Engineer: The site on our target, the Sigma D regulator from the Alteromonas/Salinimonas group, features a phenylalanine on a helix, right beside a histidine. The binder is a nanobody, and numbering runs sequentially along each chain.

Target: MLDKLEQLQDQWGGHSTIVDSWLNARQQLLIHYCQLAGLNKTSVSLPEQQQVSEFCNMLMDYLSAGHFEVYELLVSDDDEGLGLKQRVYPLLSATTDSALKFNDDFATELSAVNSRRFDRELAALGEVLEDRFTLEDKLIQHMFEAHGPKHIQRAQQAKSD

Starting nanobody: QVQLVESGGGLVQAGGSLRLSCAASGFISSSNFMGWYRQAPGKEREFVAAISSSGGRTYYADSVKGRFTISRDNAKNTVYLQMNSLKPEDTAVYYCAVLRLGGLPTAEGVDYWGQGTQVTVSS

Predicted complex (target, then binder):
């Protein structure tokens, strides 16, 4: 995940402040995910509720920025863009549902009763995030390679008009 | 079961202001956003603004940025839309909504709708 993210940031960086901030949020989310997953390997205690709540807040920030701000910038208004939306957006929605369920289950209350479920659900969330990032990277690659940074600048400019 | 009740709509002259309210009852999870959509005659419902359950995250359609402000009072379970510098193009039925961050950034991601309140902006 981090290696692919670094390659994408090298290709994309500096073309949109909205996309740049979003990819930085993904990096921070992954760092915190790995910290939580590493704490689970020590085996005897749950992570602190504050650590889980902070991760869930970062997860919600990442998801909401994509949904409300970023995806519109990445998909062109032509037949290729429409086809990409039709293929990718339903699969993104499925990964969103899984991530929101994790937030609902753990963001405010983590107990000894659900500790084994937490480890299992955290591992499952990692797989969901990999799938989601792969889908999002297809959107980014489509826009960068097919239309270039100038298309994104025009789309942002048109929305401002 | 969630119920949403809007209020505050009406007739206003261009350049004026209105404040819409949406009182929610029932359980709304921390994963949900609340927000406002609007529908002009003959058009699809469009996103206007959204706010997270904590109130810490807000989002706006480009057409209303700088003029509209979404806020919430968690003690009253109520979401507000302060609409300033109103234009005739803002004329629509405004719907309160509870949404999940799923799928497209369109009305299809809405779990619950209010009945709507009419806003009419005259020139």
């Amino acid at each position: 995940m981090l290696d692919k993210l670094e390659q994408l940031q090298d290709q994309w960086g500096g073309h949109s402040t909205i996309v740049d901030s979003w990819l930085n949020a993904r990096q921070q989310l992954l760092i915190h995910y790995c910290q939580l997953a590493g704490l689970n390997k020590t085996s005897v205690s749950l992570p602190e509720q504050q650590q889980v709540s902070e991760f869930c807040n970062m997860l919600m920030d990442y998801l909401s920025a994509g949904h409300f701000e970023v995806y519109e910038l990445l998909v062109s208004d032509d037949d290729e863009g429409l086809g990409l939306k039709q293929r990718v957006y339903p699969l993104l929605s499925a990964t969103t549902d899984s991530a929101l369920k994790f937030n609902d289950d753990f963001a405010t209350e983590l107990s000894a009763v659900n500790s084994r479920r937490f480890d299992r659900e955290l591992a499952a969330l990692g797989e969901v995030l990999e799938d989601r990032f792969t889908l999002e990277d297809k959107l980014i690659q489509h826009m960068f390679e097919a239309h270039g940074p100038k298309h994104i600048q025009r789309a942002q400019q048109a929305k401002s008009d | 079961q969630v119920q949403l009740v809007e209020s505050g709509g009406g007739l206003v002259q261009a350049g004026g202001s209105l404040r819409l309210s949406c009182a929610a009852s029932g359980f709304i999870s921390s994963s949900n956003f609340m927000g406002w959509y609007r529908q002009a005659p003959g058009k699809e419902r469009e996103f206007v603004a959204a706010i997270s359950s904590s109130g810490g995250r807000t989002y706006y359609a480009d057409s209303v940025k700088g003029r509209f402000t979404i806020s919430r009072d968690n003690a009253k379970n109520t979401v507000y839309l302060q609409m300033n510098s109103l234009k005739p193009e803002d004329t629509a039925v405004y719907y309160c909504a509870v949404l999940r961050l799923g799928g497209l950034p369109t009305a299809e991601g809405v779990d619950y709708w209010g009945q709507g309140t009419q806003v009419t902006v005259s020139s």

How do they meet?

Analyst: That phenylalanine, the target's F68, contacts binder F33, F47, A50, Y59, L99 and L101. Around it, binder R57 and R100 form salt bridges with target D61 and D97, and the CDR1 serines hydrogen-bond to target N103 and D104. None of these binders has been made or assayed, so structures and outcomes alike are computed.

Engineer: Each step modifies the running best. Does binding survive L101->Q in CDR3 intact?

Analyst: No, predicted binding weakens sharply. The leucine lies against target L63, S64, H67 and F68, and with glutamine no reliable pose emerges. A polar amide probably suits that largely nonpolar patch poorly.

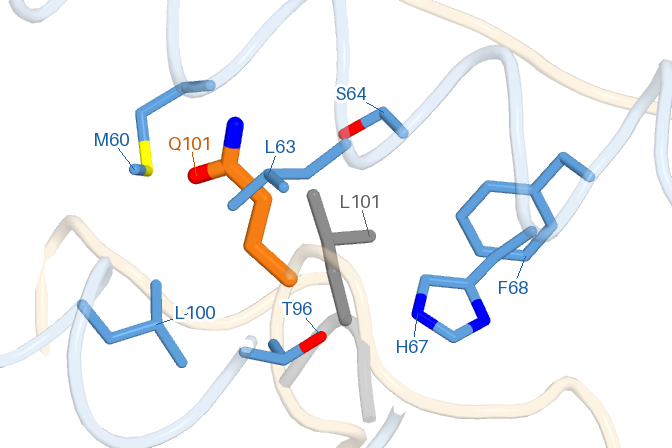
L101->Q near target L63, H67 and F68, with the old side chain gray, the new one orange and target residues blue. Each close-up shows one of several predicted models, with close polar atoms joined by dashes; the text follows the consensus of the predictions, so the two can differ.

Engineer: Does S29->A/R57->K/L101->Y make it bind better?

Analyst: No, it is predicted to bind far worse, with no dependable pose. Alanine lacks the hydroxyl that bonds to target D104, lysine replaces the arginine gripping target N57 and D61, and tyrosine may crowd the leucine's space. Their effects can't be separated.

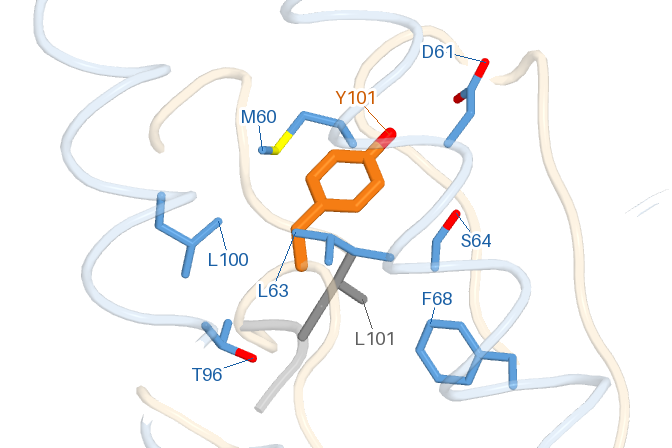
L101->Y near target L63, S64 and F68.

Engineer: Would Y59->R in CDR2 disrupt binding?

Analyst: Yes, predicted binding drops. Tyrosine hydrogen-bonds to target S64 and rests on S64, F68 and E69. Arginine keeps F68 and bonds to the target's H67 backbone, but the pose moves. Binder R57 gains a salt bridge to target E69, while binder F47 and L99 leave F68, apparently a poor trade.

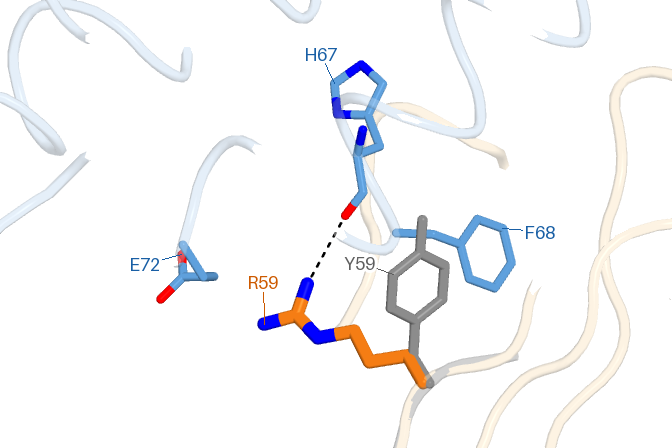
Y59->R near target H67, F68 and E72, with the old binder laid onto the new pose.

Engineer: Is S31->T/R57->S likely to be harmful?

Analyst: Yes, likely very harmful, and no pose is trustworthy. Binder S31 in CDR1 bonds to target L100, N103 and D104, where an added methyl may not fit. Serine at binder 57 also forfeits the salt bridge to target D61. Either could be responsible.

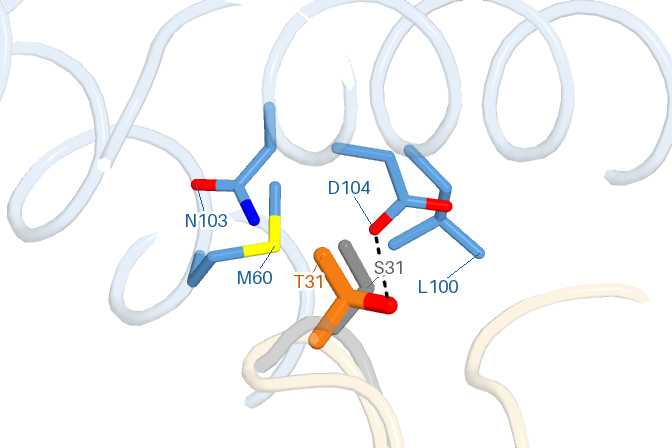
S31->T near target L100, N103 and D104.

Engineer: Does binding hold up under S30->R/G103->V/L104->T?

Analyst: Yes, and predicted binding improves greatly. In CDR3, valine settles against target Y71, Y89, L92 and S93 and makes a backbone hydrogen bond to H67, where glycine only grazed the surface. Threonine gives up the leucine's packing on Y89, and the CDR1 arginine bonds to target T108 in place of N103. Filling a hydrophobic hollow is a plausible reason, though no substitution is isolated. All three join the running best.

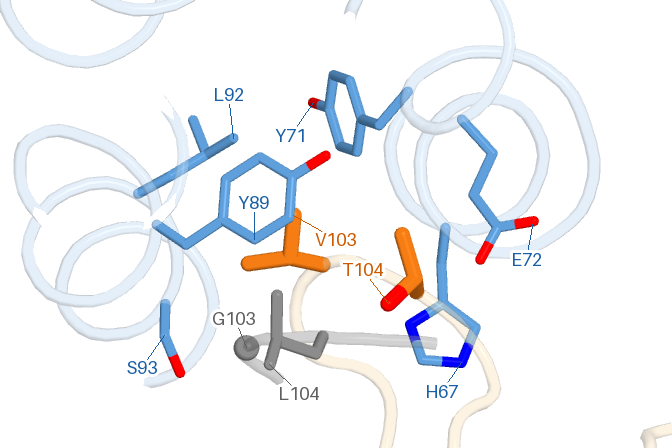
G103->V/L104->T near target H67, Y71, Y89 and L92.

Engineer: Does Y59->F improve on that?

Analyst: No, predicted binding stays about the same. The hydrogen bond to target S64 goes, but the ring still covers S64, A65, F68 and E69. That suggests the ring matters more than the hydroxyl. The running best keeps tyrosine.

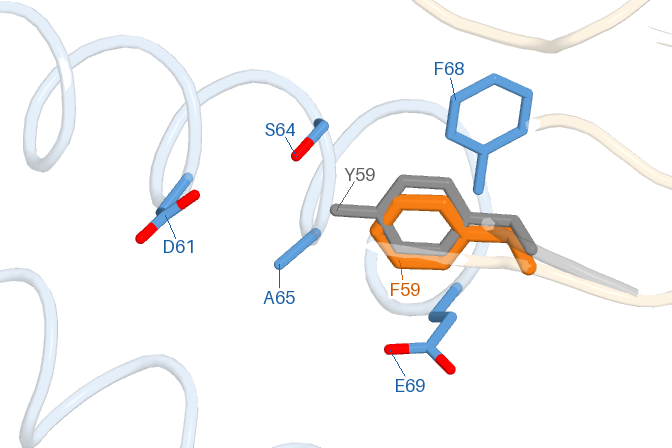
Y59->F near target S64, A65, F68 and E69.

Engineer: Would Y59->S/G102->N disrupt binding?

Analyst: Yes, severely in the prediction, leaving no credible pose. Serine removes that ring. Binder G102 in CDR3 bonds through its backbone to target H67 and T96, a close approach that may leave no room for a side chain. The blame could lie with either.

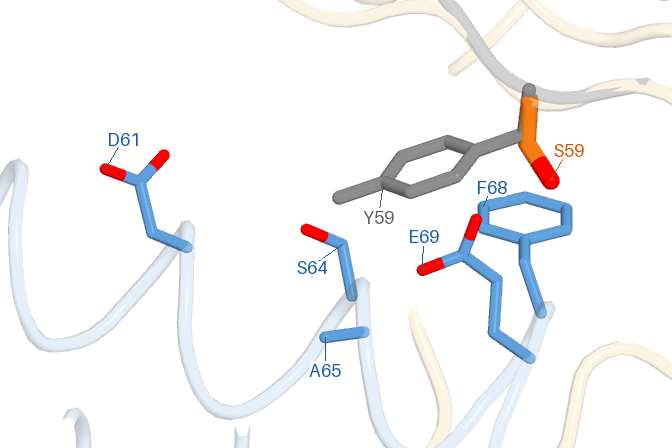
Y59->S near target S64, F68 and E69, with the variant laid onto the earlier design's pose.

Engineer: Is L99->T/L101->N/V103->I likely to hurt?

Analyst: Yes, the expected loss is large, and the pose is uncertain. Two CDR3 leucines touching target F68 become smaller and polar, while isoleucine adds bulk near target Y71 and Y89. The polar residue at binder 101 echoes the glutamine result, but isoleucine can't be judged separately.

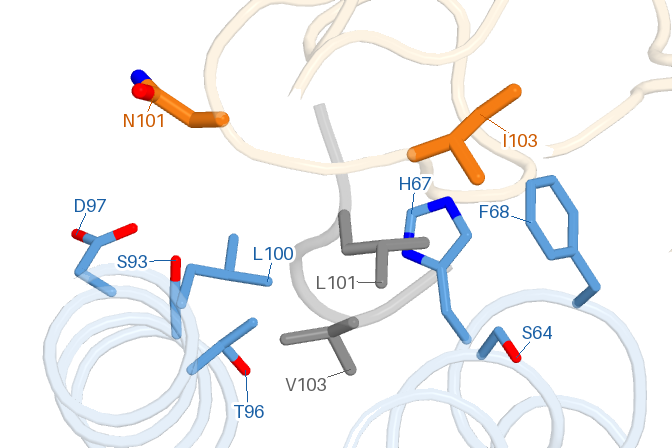
V103->I/L101->N near target H67, F68, S93 and T96, with the variant laid onto the earlier design's pose.

Engineer: Does binding survive Y59->W/P105->T intact?

Analyst: No, computed binding falls steeply. Tryptophan still touches target S64, F68 and E69 but loses A65 and the hydrogen bond to S64. The CDR3 proline touches target H67 and F68, whereas threonine keeps only F68. An oversized ring or a looser loop might explain it.

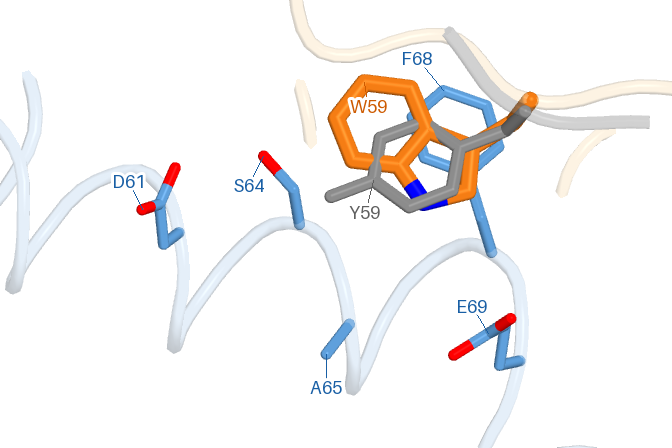
Y59->W near target S64, A65, F68 and E69.

Engineer: Does G102->E/P105->L give tighter binding?

Analyst: No, modelled binding is much worse. Glutamate keeps the backbone bond to target H67 but loses the one to T96, and leucine touches F68 without H67. Binder F47 and A50 come off F68, and binder R57 switches its salt bridge from target D61 to E69. Glycine and proline may both help shape this loop.

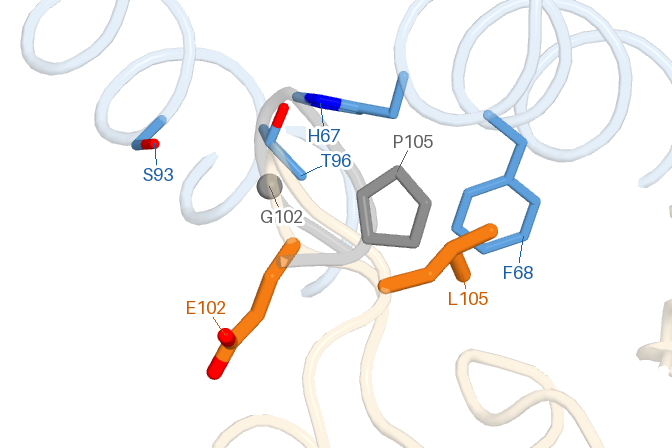
G102->E/P105->L near target H67, F68, S93 and T96.

Engineer: Would Y59->K disrupt binding?

Analyst: Yes, the predicted damage is large, with no reliable pose. Target D61 and E69 are nearby, but as with arginine, positive charge seems no replacement for a flat ring against A65 and F68.

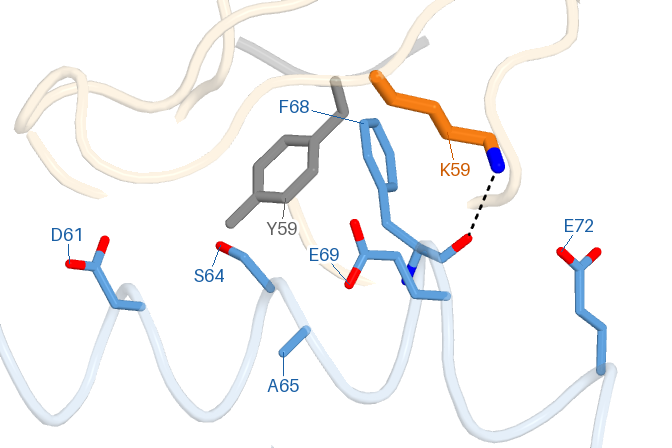
Y59->K near target D61, A65, F68 and E69.

Engineer: Is S31->H likely to be harmful?

Analyst: Yes, likely very harmful, and the complex can't be placed with confidence. The serine hydrogen-bonds to target N103 and D104. Histidine can form such bonds too, so its bulk is the likelier problem, which also fits the earlier threonine variant.

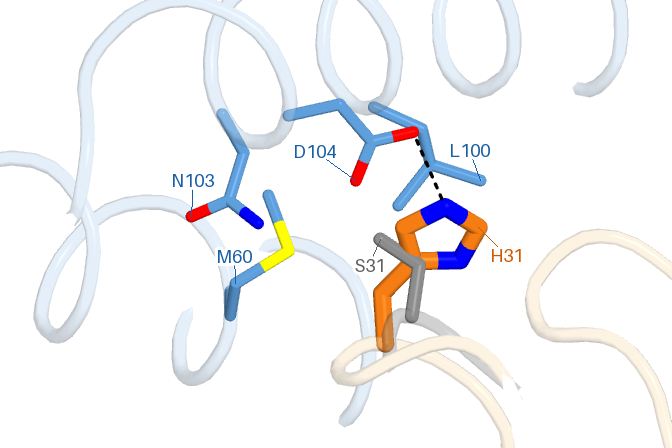
S31->H near target L100, N103 and D104.

Engineer: Does binding withstand G55->N/G109->T?

Analyst: Yes, and it is predicted to improve. Neither glycine has a steady contact. The CDR2 asparagine hydrogen-bonds to target N57 and D61, and the CDR3 threonine leans on target H67. Either added contact could account for the gain, and both substitutions enter the running best.

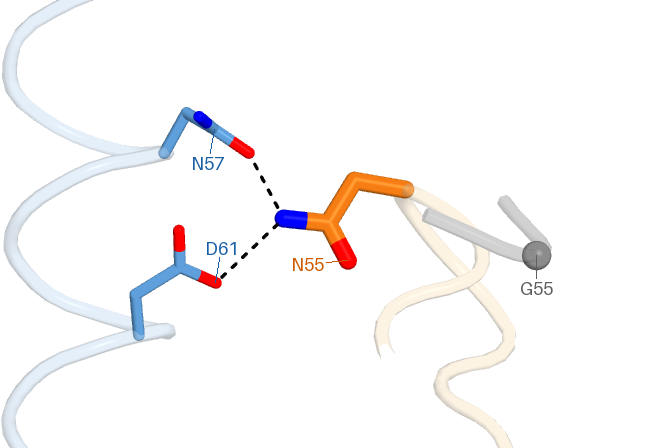
G55->N near target N57 and D61, with the old binder laid onto the new pose.

Engineer: Does L99->I make it bind better?

Analyst: Yes, predicted binding goes up. Both residues touch target F68, so that contact doesn't explain it. Elsewhere, binder R100 regains its salt bridge to target D97 and lies against target L100, while binder T104 meets target Y89. The branch nearer the backbone may steady CDR3. Isoleucine is carried forward.

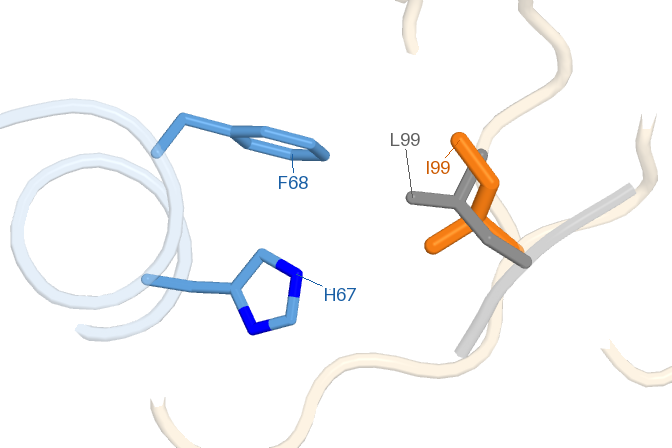
L99->I near target H67 and F68.

Engineer: Would I99->W/P105->V disrupt binding?

Analyst: Yes, modelled binding declines. Tryptophan hardly reaches target F68 despite its size, and valine loses the proline's contact with target H67. Binder F33 also leaves target S64, and binder N55 loses its bond to target N57. The pair seems to unsettle the fit.

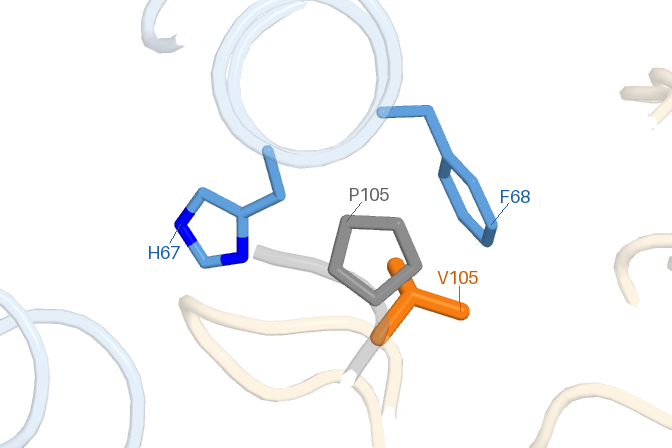
P105->V near target H67 and F68.

Engineer: Is R57->N/V103->Q likely to do harm?

Analyst: Yes, a large loss is predicted. Asparagine reduces the salt bridge with target D61 to a hydrogen bond. Glutamine bonds to target S93 and the Y89 backbone, but gives up packing on Y71 and L92 and the backbone bond to H67. The new polar contacts apparently don't repay the combined losses.

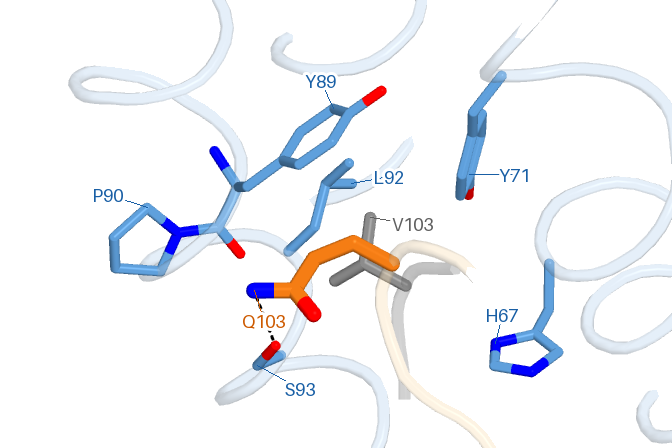
V103->Q near target H67, Y71, Y89, L92 and S93.

Engineer: Which design comes out best overall?

Analyst: The one carrying S30->R/G55->N/L99->I/G103->V/L104->T/G109->T. It is predicted to bind far better than the start, with a confidently modelled interface.

Final nanobody: QVQLVESGGGLVQAGGSLRLSCAASGFISRSNFMGWYRQAPGKEREFVAAISSSNGRTYYADSVKGRFTISRDNAKNTVYLQMNSLKPEDTAVYYCAVIRLGVTPTAETVDYWGQGTQVTVSS

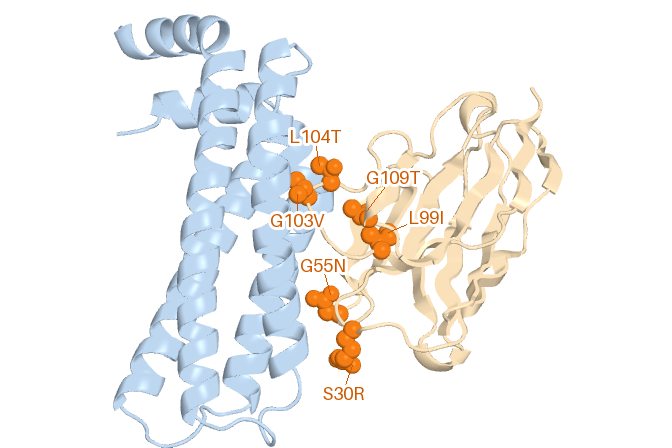
The whole final complex, with the target pale blue, the binder pale orange and side chains that differ from the start as orange spheres.

Engineer: So what does this target want from a binder?

Analyst: The predictions favor a nonpolar enclosure around target H67 and F68. On the binder, that means tyrosine or phenylalanine at 59, isoleucine over leucine at 99 and leucine at 101, alongside the unvaried F33, F47 and A50. They also favor the small serine at 31, facing target D104.

Other preferences are less certain because they come from combined substitutions. These are valine at binder 103 against target Y71, Y89 and L92, glycine at 102, proline at 105 and threonine at 109 by target H67, and asparagine at 55 with arginine at 57 facing target D61.

The predictions argue against positive charge at binder 59, polar residues at 101 and bulk at 31. More tentatively, they disfavor tryptophan at 59 or 99 and trading the valine's packing for hydrogen bonds.